# A minibinder against a heat-inducible protein from Candidatus Ornithobacterium hominis

Target sequence, possibly a single domain of the heat-inducible protein: MKKSLLYISLSVFMLSCSPMPMKKKVNVDDLYGTWFLQNDNQAELGFEKQKLHLTFSQEDNENKVSGFAGCNNFFGVFNSHQNNLKITQLGLTRMACPELDVEQDYIELLDKVNRFERSGENLYLYQDNLLLLHYKK

Starting minibinder, 84 residues: QDAYVYEGKIYMNIFIPLSETKNVSINLFIDKEEKNYKLTVITVGPKQDIKEIETDDLEKIKKEFKKAVEKYGIDFKEYEKYFQ

A model of the two together, with the target as the first chain:
């Protein structure tokens, strides 16, 4: 009787606590929103005067990206499937400014991105296993 | 800071979040030495839109900038010093 209750309790507890939700499938909904580049990434780019950011959105069933690159605003399109991410057709406004090297470097990083991970309010953009950009909400 | 000064020129970017995916950016460039002024208003969501004015007329760019920021409830007085 006591041994059976112990086994039932362990079995029920194991069944009640198992399994934890399997890893959530990643999709484009994890990208949508406005994301702000972390300060240490901006320091590495050499630009700390203003916050760099981007927005992933959808317009007329097309996935779009837009943001601020330190000198100009940029816009483009993206494709995503699971954790894969490709940003293309990047265009910029045409303001002359002293931060053109920062802008070029940031745009080049965005062009290299092929994967993303999201953890809560953190967004990580990668080229394969190389972390390129870290954003927060 | 929305703006900074570099070599006597003013570089301004005002980011106005409206929702998670909708925003407006107002970019202003002021070069009084060359009389070159540029205002760009970028709207994201539901459609992307870019409106741009480039002029040598400071009063014109001031009026257009004032209109742009006040459309979104931003007080122009906060930025008036950059047009002095």

The binder lays five strands and their neighbouring loops across the target. The site includes the target's aromatic F36, H53, F68 and F75, its polar T55 and N73, a loop running from T93 to P98, and an acidic edge at E59 and D60. All structures and binding outcomes here are computational predictions, and none has been measured. Each trial applies one or more swaps to the best design so far, called the reference.

## The binder's loops and central strands

Trial 1 makes the loop swap P46K, and predicted binding is unchanged. Both proline and lysine only graze target E59, so the added positive charge finds no steady partner despite the nearby acid. The starting design remains the reference.

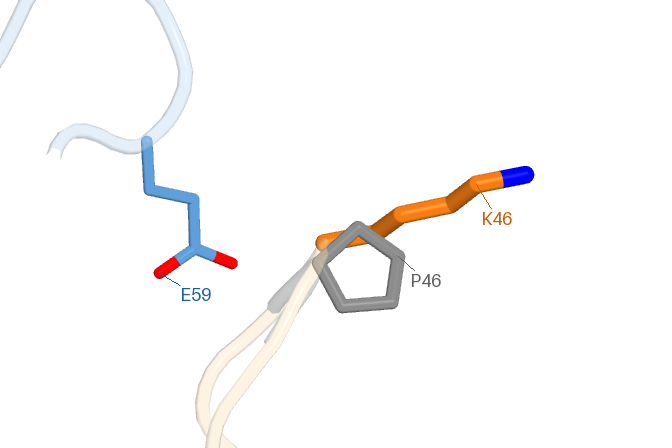
P46K beside target E59, with the old side chain in gray, the new one in orange and the target in blue. Throughout, dashed lines are the polar contacts of just the one model drawn; the text follows the consensus of the predictions, so the two can differ.

Trial 2 combines the loop swaps D2H and K47A and ranks worse. Histidine keeps the backbone hydrogen bond to target Q50, but alanine gives up most of the lysine's contact with target E59. Binder Y4 also leaves target P98, and binder N27 leaves target M95. Those same contacts vanish harmlessly in trial 1, so the cause is unclear.

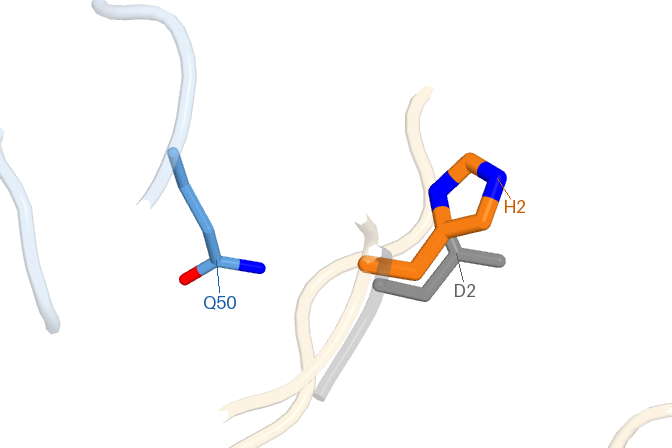
D2H beside target Q50.

In trial 3, F15Y on strand 2 and N23M on strand 3 bring a large predicted loss. In the reference, binder F15 rests against target T34, F36 and H53, while binder N23 hydrogen-bonds to target T55. Methionine cannot replace the amide's bonding, and tyrosine adds a hydroxyl that needs room and a partner. Either could matter, but the variant cannot be placed reliably on the target.

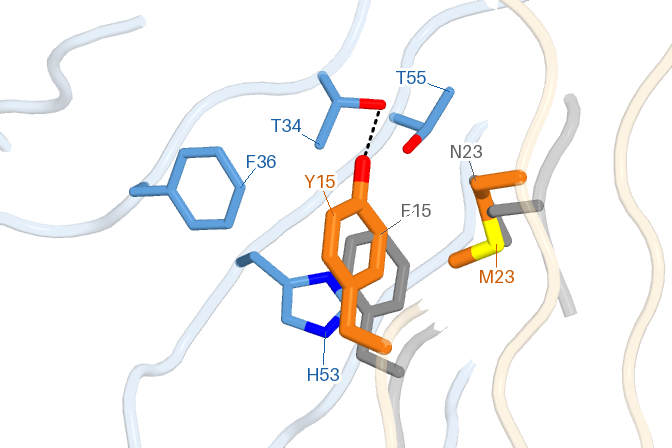
F15Y and N23M with target T34, F36, H53 and T55.

Trial 4 introduces T21Y in a loop, and predicted binding is reduced. Threonine touches target Y32 and S57, whereas tyrosine keeps only Y32. The main-chain hydrogen bond between binder E20 and target T34 disappears, as does the backbone bond from binder N13 to target Q50. The bulky ring may push the loop out of position.

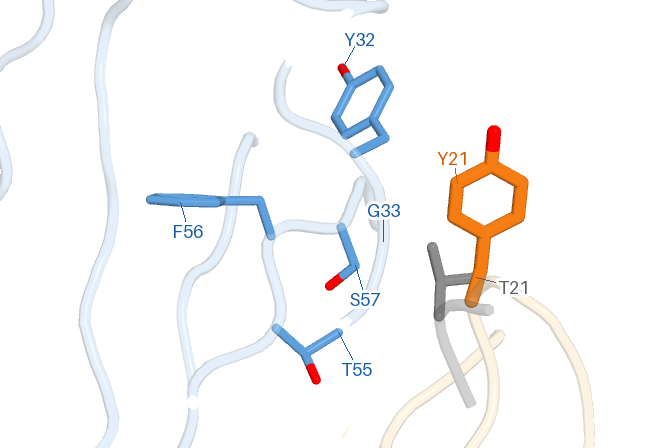
T21Y with target Y32, G33, T55, F56 and S57.

## Strands 3 to 5 and the target's charged edges

Trial 5 pairs K47R with E52D on strand 5 and ranks about the same. Arginine only brushes target E59, and the shorter aspartate loses the salt bridge to target R94. That bridge appears to contribute little, as is common for charge pairs exposed to water.

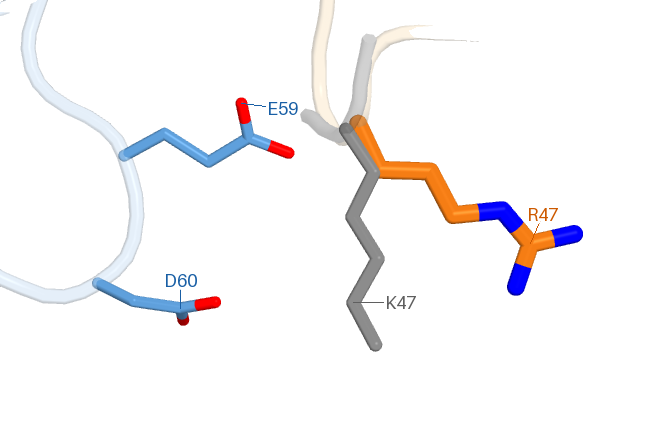
K47R near target E59 and D60.

With L28R on strand 3, trial 6 is predicted to bind more weakly. Leucine has only marginal contact with target M95, and arginine has no lasting target contact. Binder Y4 trades target P98 for E99, and binder D2 and N13 lose their backbone hydrogen bonds to target Q50. Side chains alternate between the faces of a strand, so binder L28 probably points away from the interface and supports the fold.

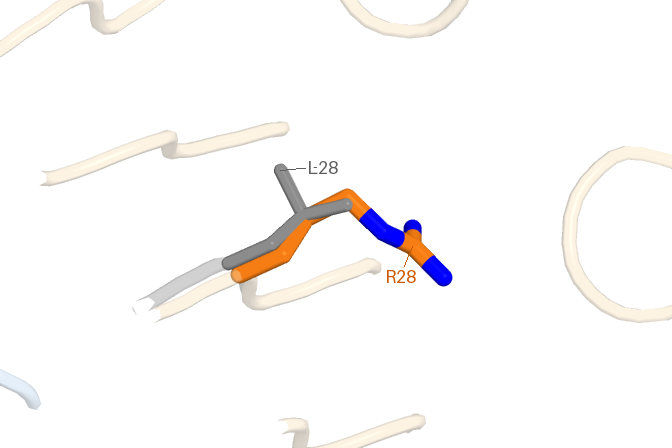
L28R, with no target residue close enough to be drawn.

Trial 7 makes V44I on strand 4 together with K47E, leaving predicted binding unchanged. Isoleucine settles against target S66 and F75, where valine scarcely reaches the surface, and glutamate makes little contact with target E59. Losses elsewhere, including the backbone hydrogen bond from binder Q48 to target E59, may offset the added packing. The reference is still the starting design.

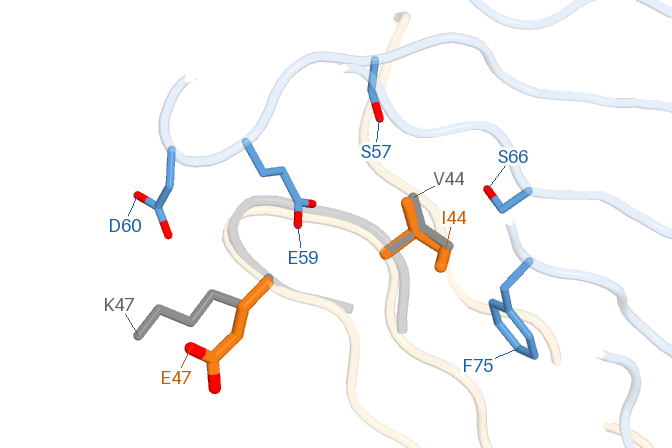
V44I and K47E with target S57, E59, D60, S66 and F75.

Trial 8 places K38Q and T40I on strand 4, and predicted binding is improved. Glutamine keeps the lysine's hydrogen bond to the backbone of target R94, adds another to that of A96, and lies against M95. Isoleucine covers target T93 and M95, whereas threonine hardly reaches T93.

An amide can both donate and accept hydrogen bonds, which suits exposed loop backbone, and a branched hydrocarbon suits methionine. Together these seem to outweigh the loss of binder N13's hydrogen bonds to target Q50 and N73, although neither swap is tested alone. Both are carried into the new reference.

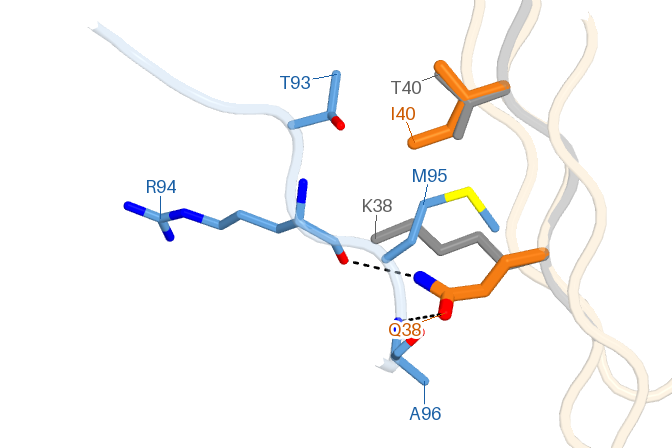
K38Q and T40I with target T93, R94, M95 and A96.

In trial 9, L28Q makes the modelled interaction much weaker. No reliable bound arrangement emerges, and leucine's faint contact with target M95 cannot explain so large a change. Since both arginine and neutral glutamine fare poorly, the likely cause is the loss of hydrophobic support within the binder.

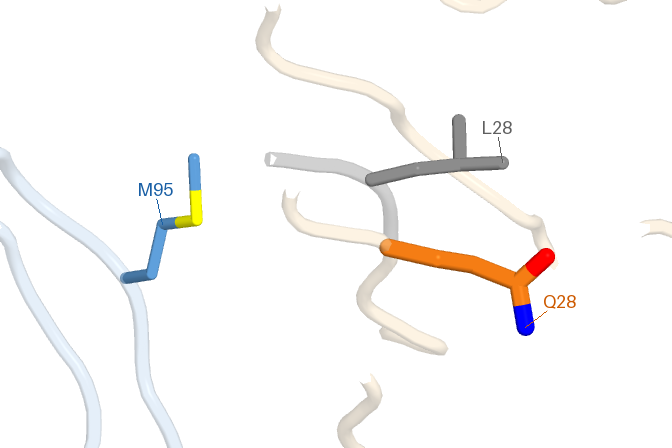
L28Q near target M95.

Trial 10 tests K47R alone, with no appreciable change in predicted binding. In this reference the lysine forms a salt bridge with target D60, while arginine leans on target E59 instead. The acidic edge seems to accept either arrangement, and lysine stays.

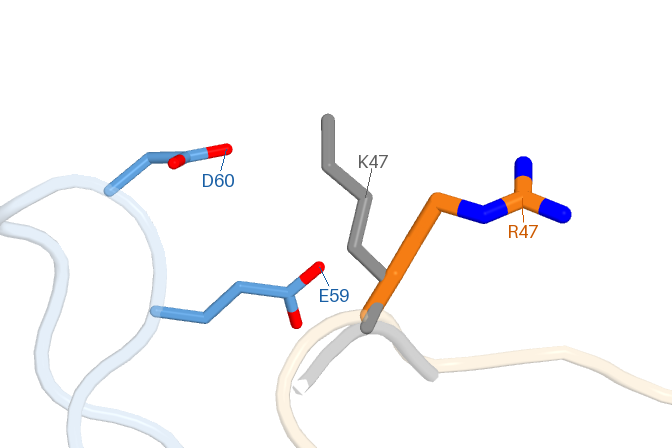
K47R with target E59 and D60.

## Strands 1 to 3 and the middle of the site

Trial 11 combines F15V with S25H on strand 3 and ranks far worse. Valine retains target H53 but loses the phenylalanine's contacts with T34 and F36. Histidine preserves the serine's hydrogen bond to target N73 and adds packing there. Removal of the aromatic ring is a plausible cause, though crowding by histidine cannot be excluded.

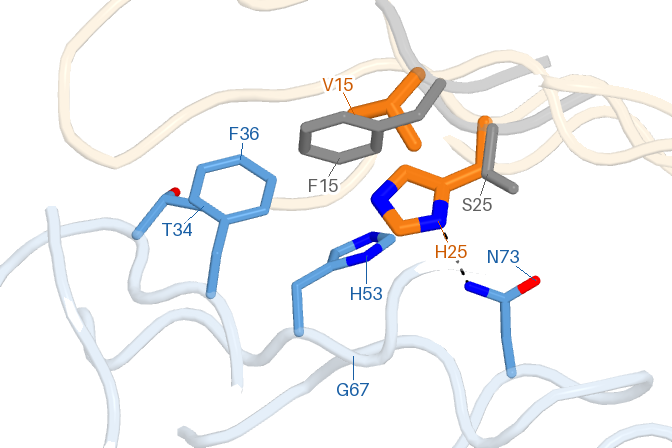
S25H and F15V with target T34, F36, H53, G67 and N73.

Predicted binding holds steady in trial 12, which makes A3R on strand 1. Like alanine, arginine only skims target Q50, so its extra length and charge add no useful contact. The swap is not kept.

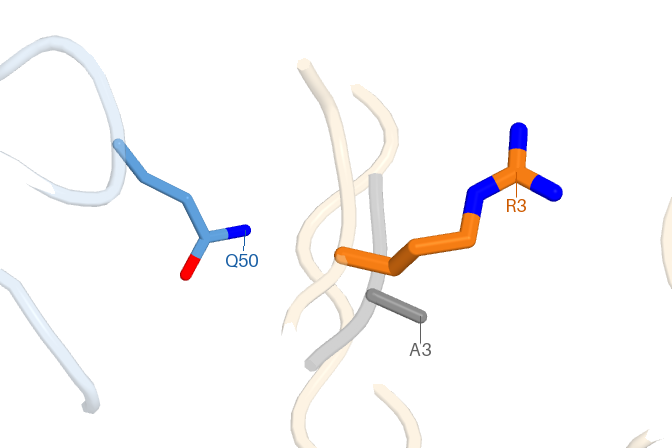
A3R beside target Q50.

Trial 13 changes the next residue with Y4W and gives a predicted loss. Tyrosine lies against target K49 and P98, whereas tryptophan contacts target Q50 and F68. The larger ring apparently settles in a different spot, where its new contacts do not repay those it abandons.

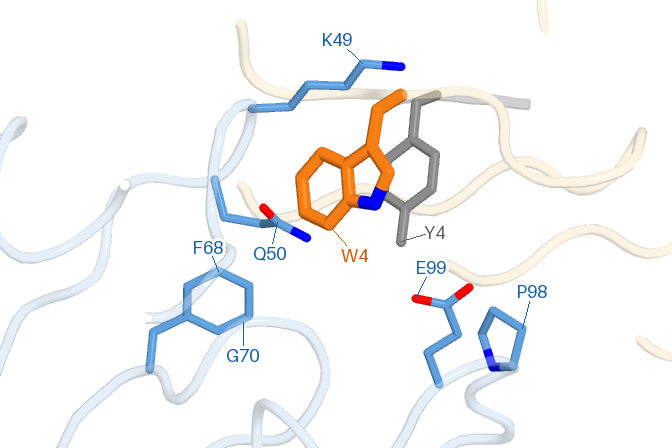
Y4W with target K49, Q50, F68 and P98.

Trial 14 makes N27M on strand 3 and is predicted to bind more tightly. Asparagine hydrogen-bonds to target N73 and touches M95. Methionine gives up that bond but spreads across target N72, N73, T93 and M95. Binder N13 regains its hydrogen bonds to target Q50 and N73, while binder Q38 loses its bond to target R94.

A flexible nonpolar chain probably fills this space better than a short amide, since even polar target residues offer surface to pack against. N27M joins the reference.

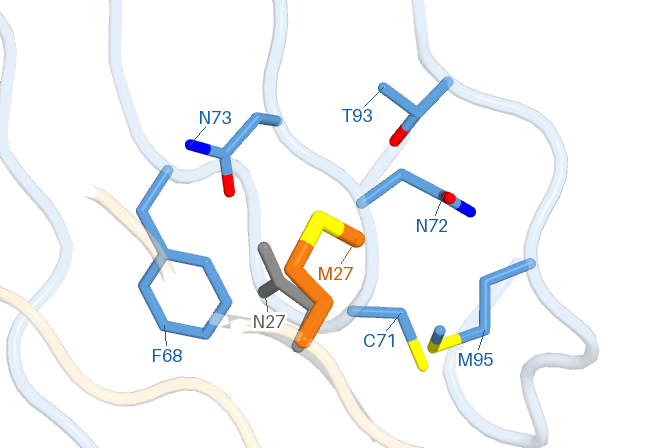
N27M with target N72, N73, T93 and M95.

In trial 15, F15Y alone reduces predicted binding. Tyrosine still meets target F36 and H53 but loses T34, suggesting that the site accommodates the added hydroxyl poorly. The loss is smaller than in trial 3, which hints that N23M contributes there, although the two references differ.

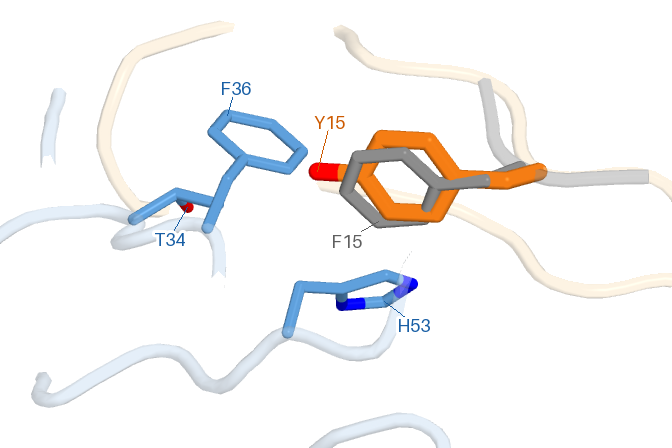
F15Y with target T34, F36 and H53.

## The target's aromatic patches at F75 and F36

Trial 16 makes I42F on strand 4 and Q48L on strand 5, and the modelled interaction gets stronger. Phenylalanine keeps the isoleucine's contacts with target N73 and F75 and extends to S66 and T93. Leucine, like glutamine, rests on target F75 and bonds through its backbone to target E59. Binder Q38 also recovers its hydrogen bond to target R94.

The ring's wider coverage is the more visible change, but leucine may also suit the nonpolar face of target F75, so the credit cannot be divided. Both swaps are carried forward.

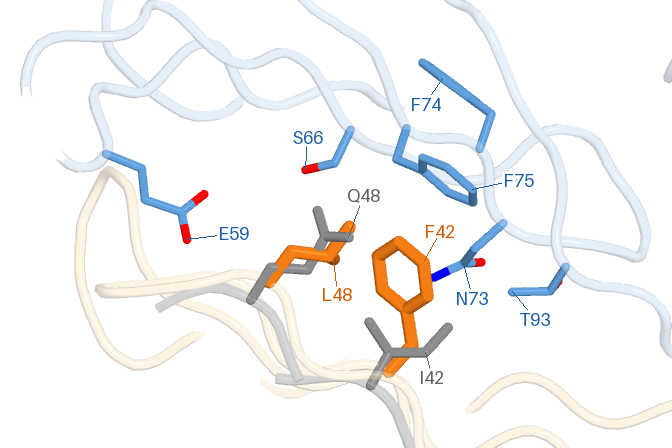
I42F and Q48L with target E59, S66, N73, F75 and T93.

Trial 17 pairs F15Q with E52Q, and predicted binding is greatly reduced. Binder Q15 hydrogen-bonds to target H53 and N73 and touches F68, but loses the ring's contact with target F36. Binder N13 also loses its bond to target N73. Binder position 52 goes from slight contact with target R94 to no steady contact. Since E52D is tolerated in trial 5, the likelier cause is that polar bonds cannot replace aromatic packing at position 15.

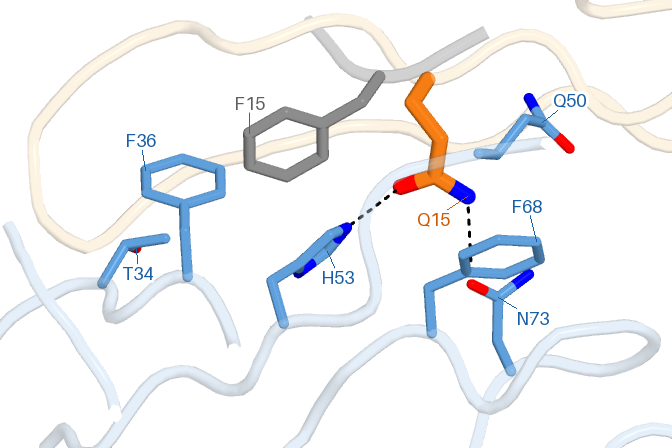
F15Q with target F36, H53, F68 and N73.

Trial 18 combines A3P and F15M and ranks worse. Neither alanine nor proline holds a target contact, and methionine touches target F36 and H53 just as phenylalanine does. Binder Q1 and N13 lose backbone hydrogen bonds to target Q50, and binder Y11 shifts from target P98 toward C71 and M95. Proline may distort strand 1, or methionine may fit less snugly than a flat ring, and the contacts do not settle which.

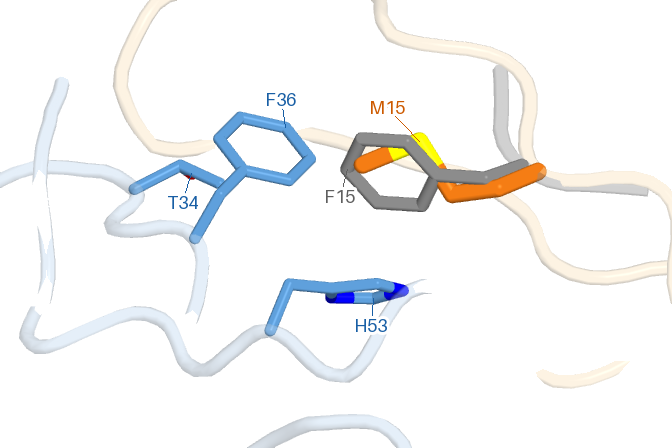
F15M with target T34, F36 and H53.

## The whole interface

The best design is that of trial 16, carrying N27M, K38Q, T40I, I42F and Q48L. It ranks far better than the start, and its interface is predicted with confidence.

Final sequence: QDAYVYEGKIYMNIFIPLSETKNVSIMLFIDKEEKNYQLIVFTVGPKLDIKEIETDDLEKIKKEFKKAVEKYGIDFKEYEKYFQ

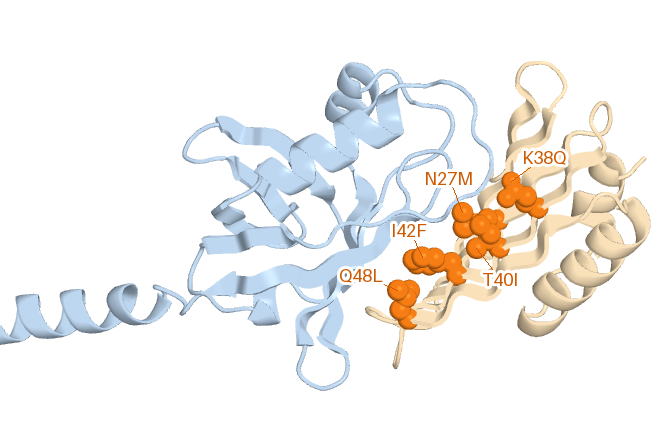
The final complex, with the target in pale blue, the binder in pale orange and the side chains that differ from the start as orange spheres.

The predictions favor broad nonpolar coverage of target N73, F75, T93 and M95. On the binder, this means methionine at 27, isoleucine at 40 paired with a glutamine at 38 that bonds to the target's loop backbone, and phenylalanine at 42 paired with leucine at 48. Only the methionine's benefit is shown in isolation.

They also favor keeping binder F15 against target F36 and H53, since every variant that replaces it ranks worse. Binder positions 4, 21 and 28 do best with the original tyrosine, compact threonine and hydrophobic leucine. Hydrogen bonds from binder N13, E20, N23 and S25 complete the modelled interface, though their individual value is untested.

Changing binder positions 3, 46, 47 and 52 at the rim offers no predicted gain. The swaps to avoid, by these predictions, are larger rings at binder positions 4 and 21, polar or charged residues at 28, and replacements for the plain aromatic ring at 15.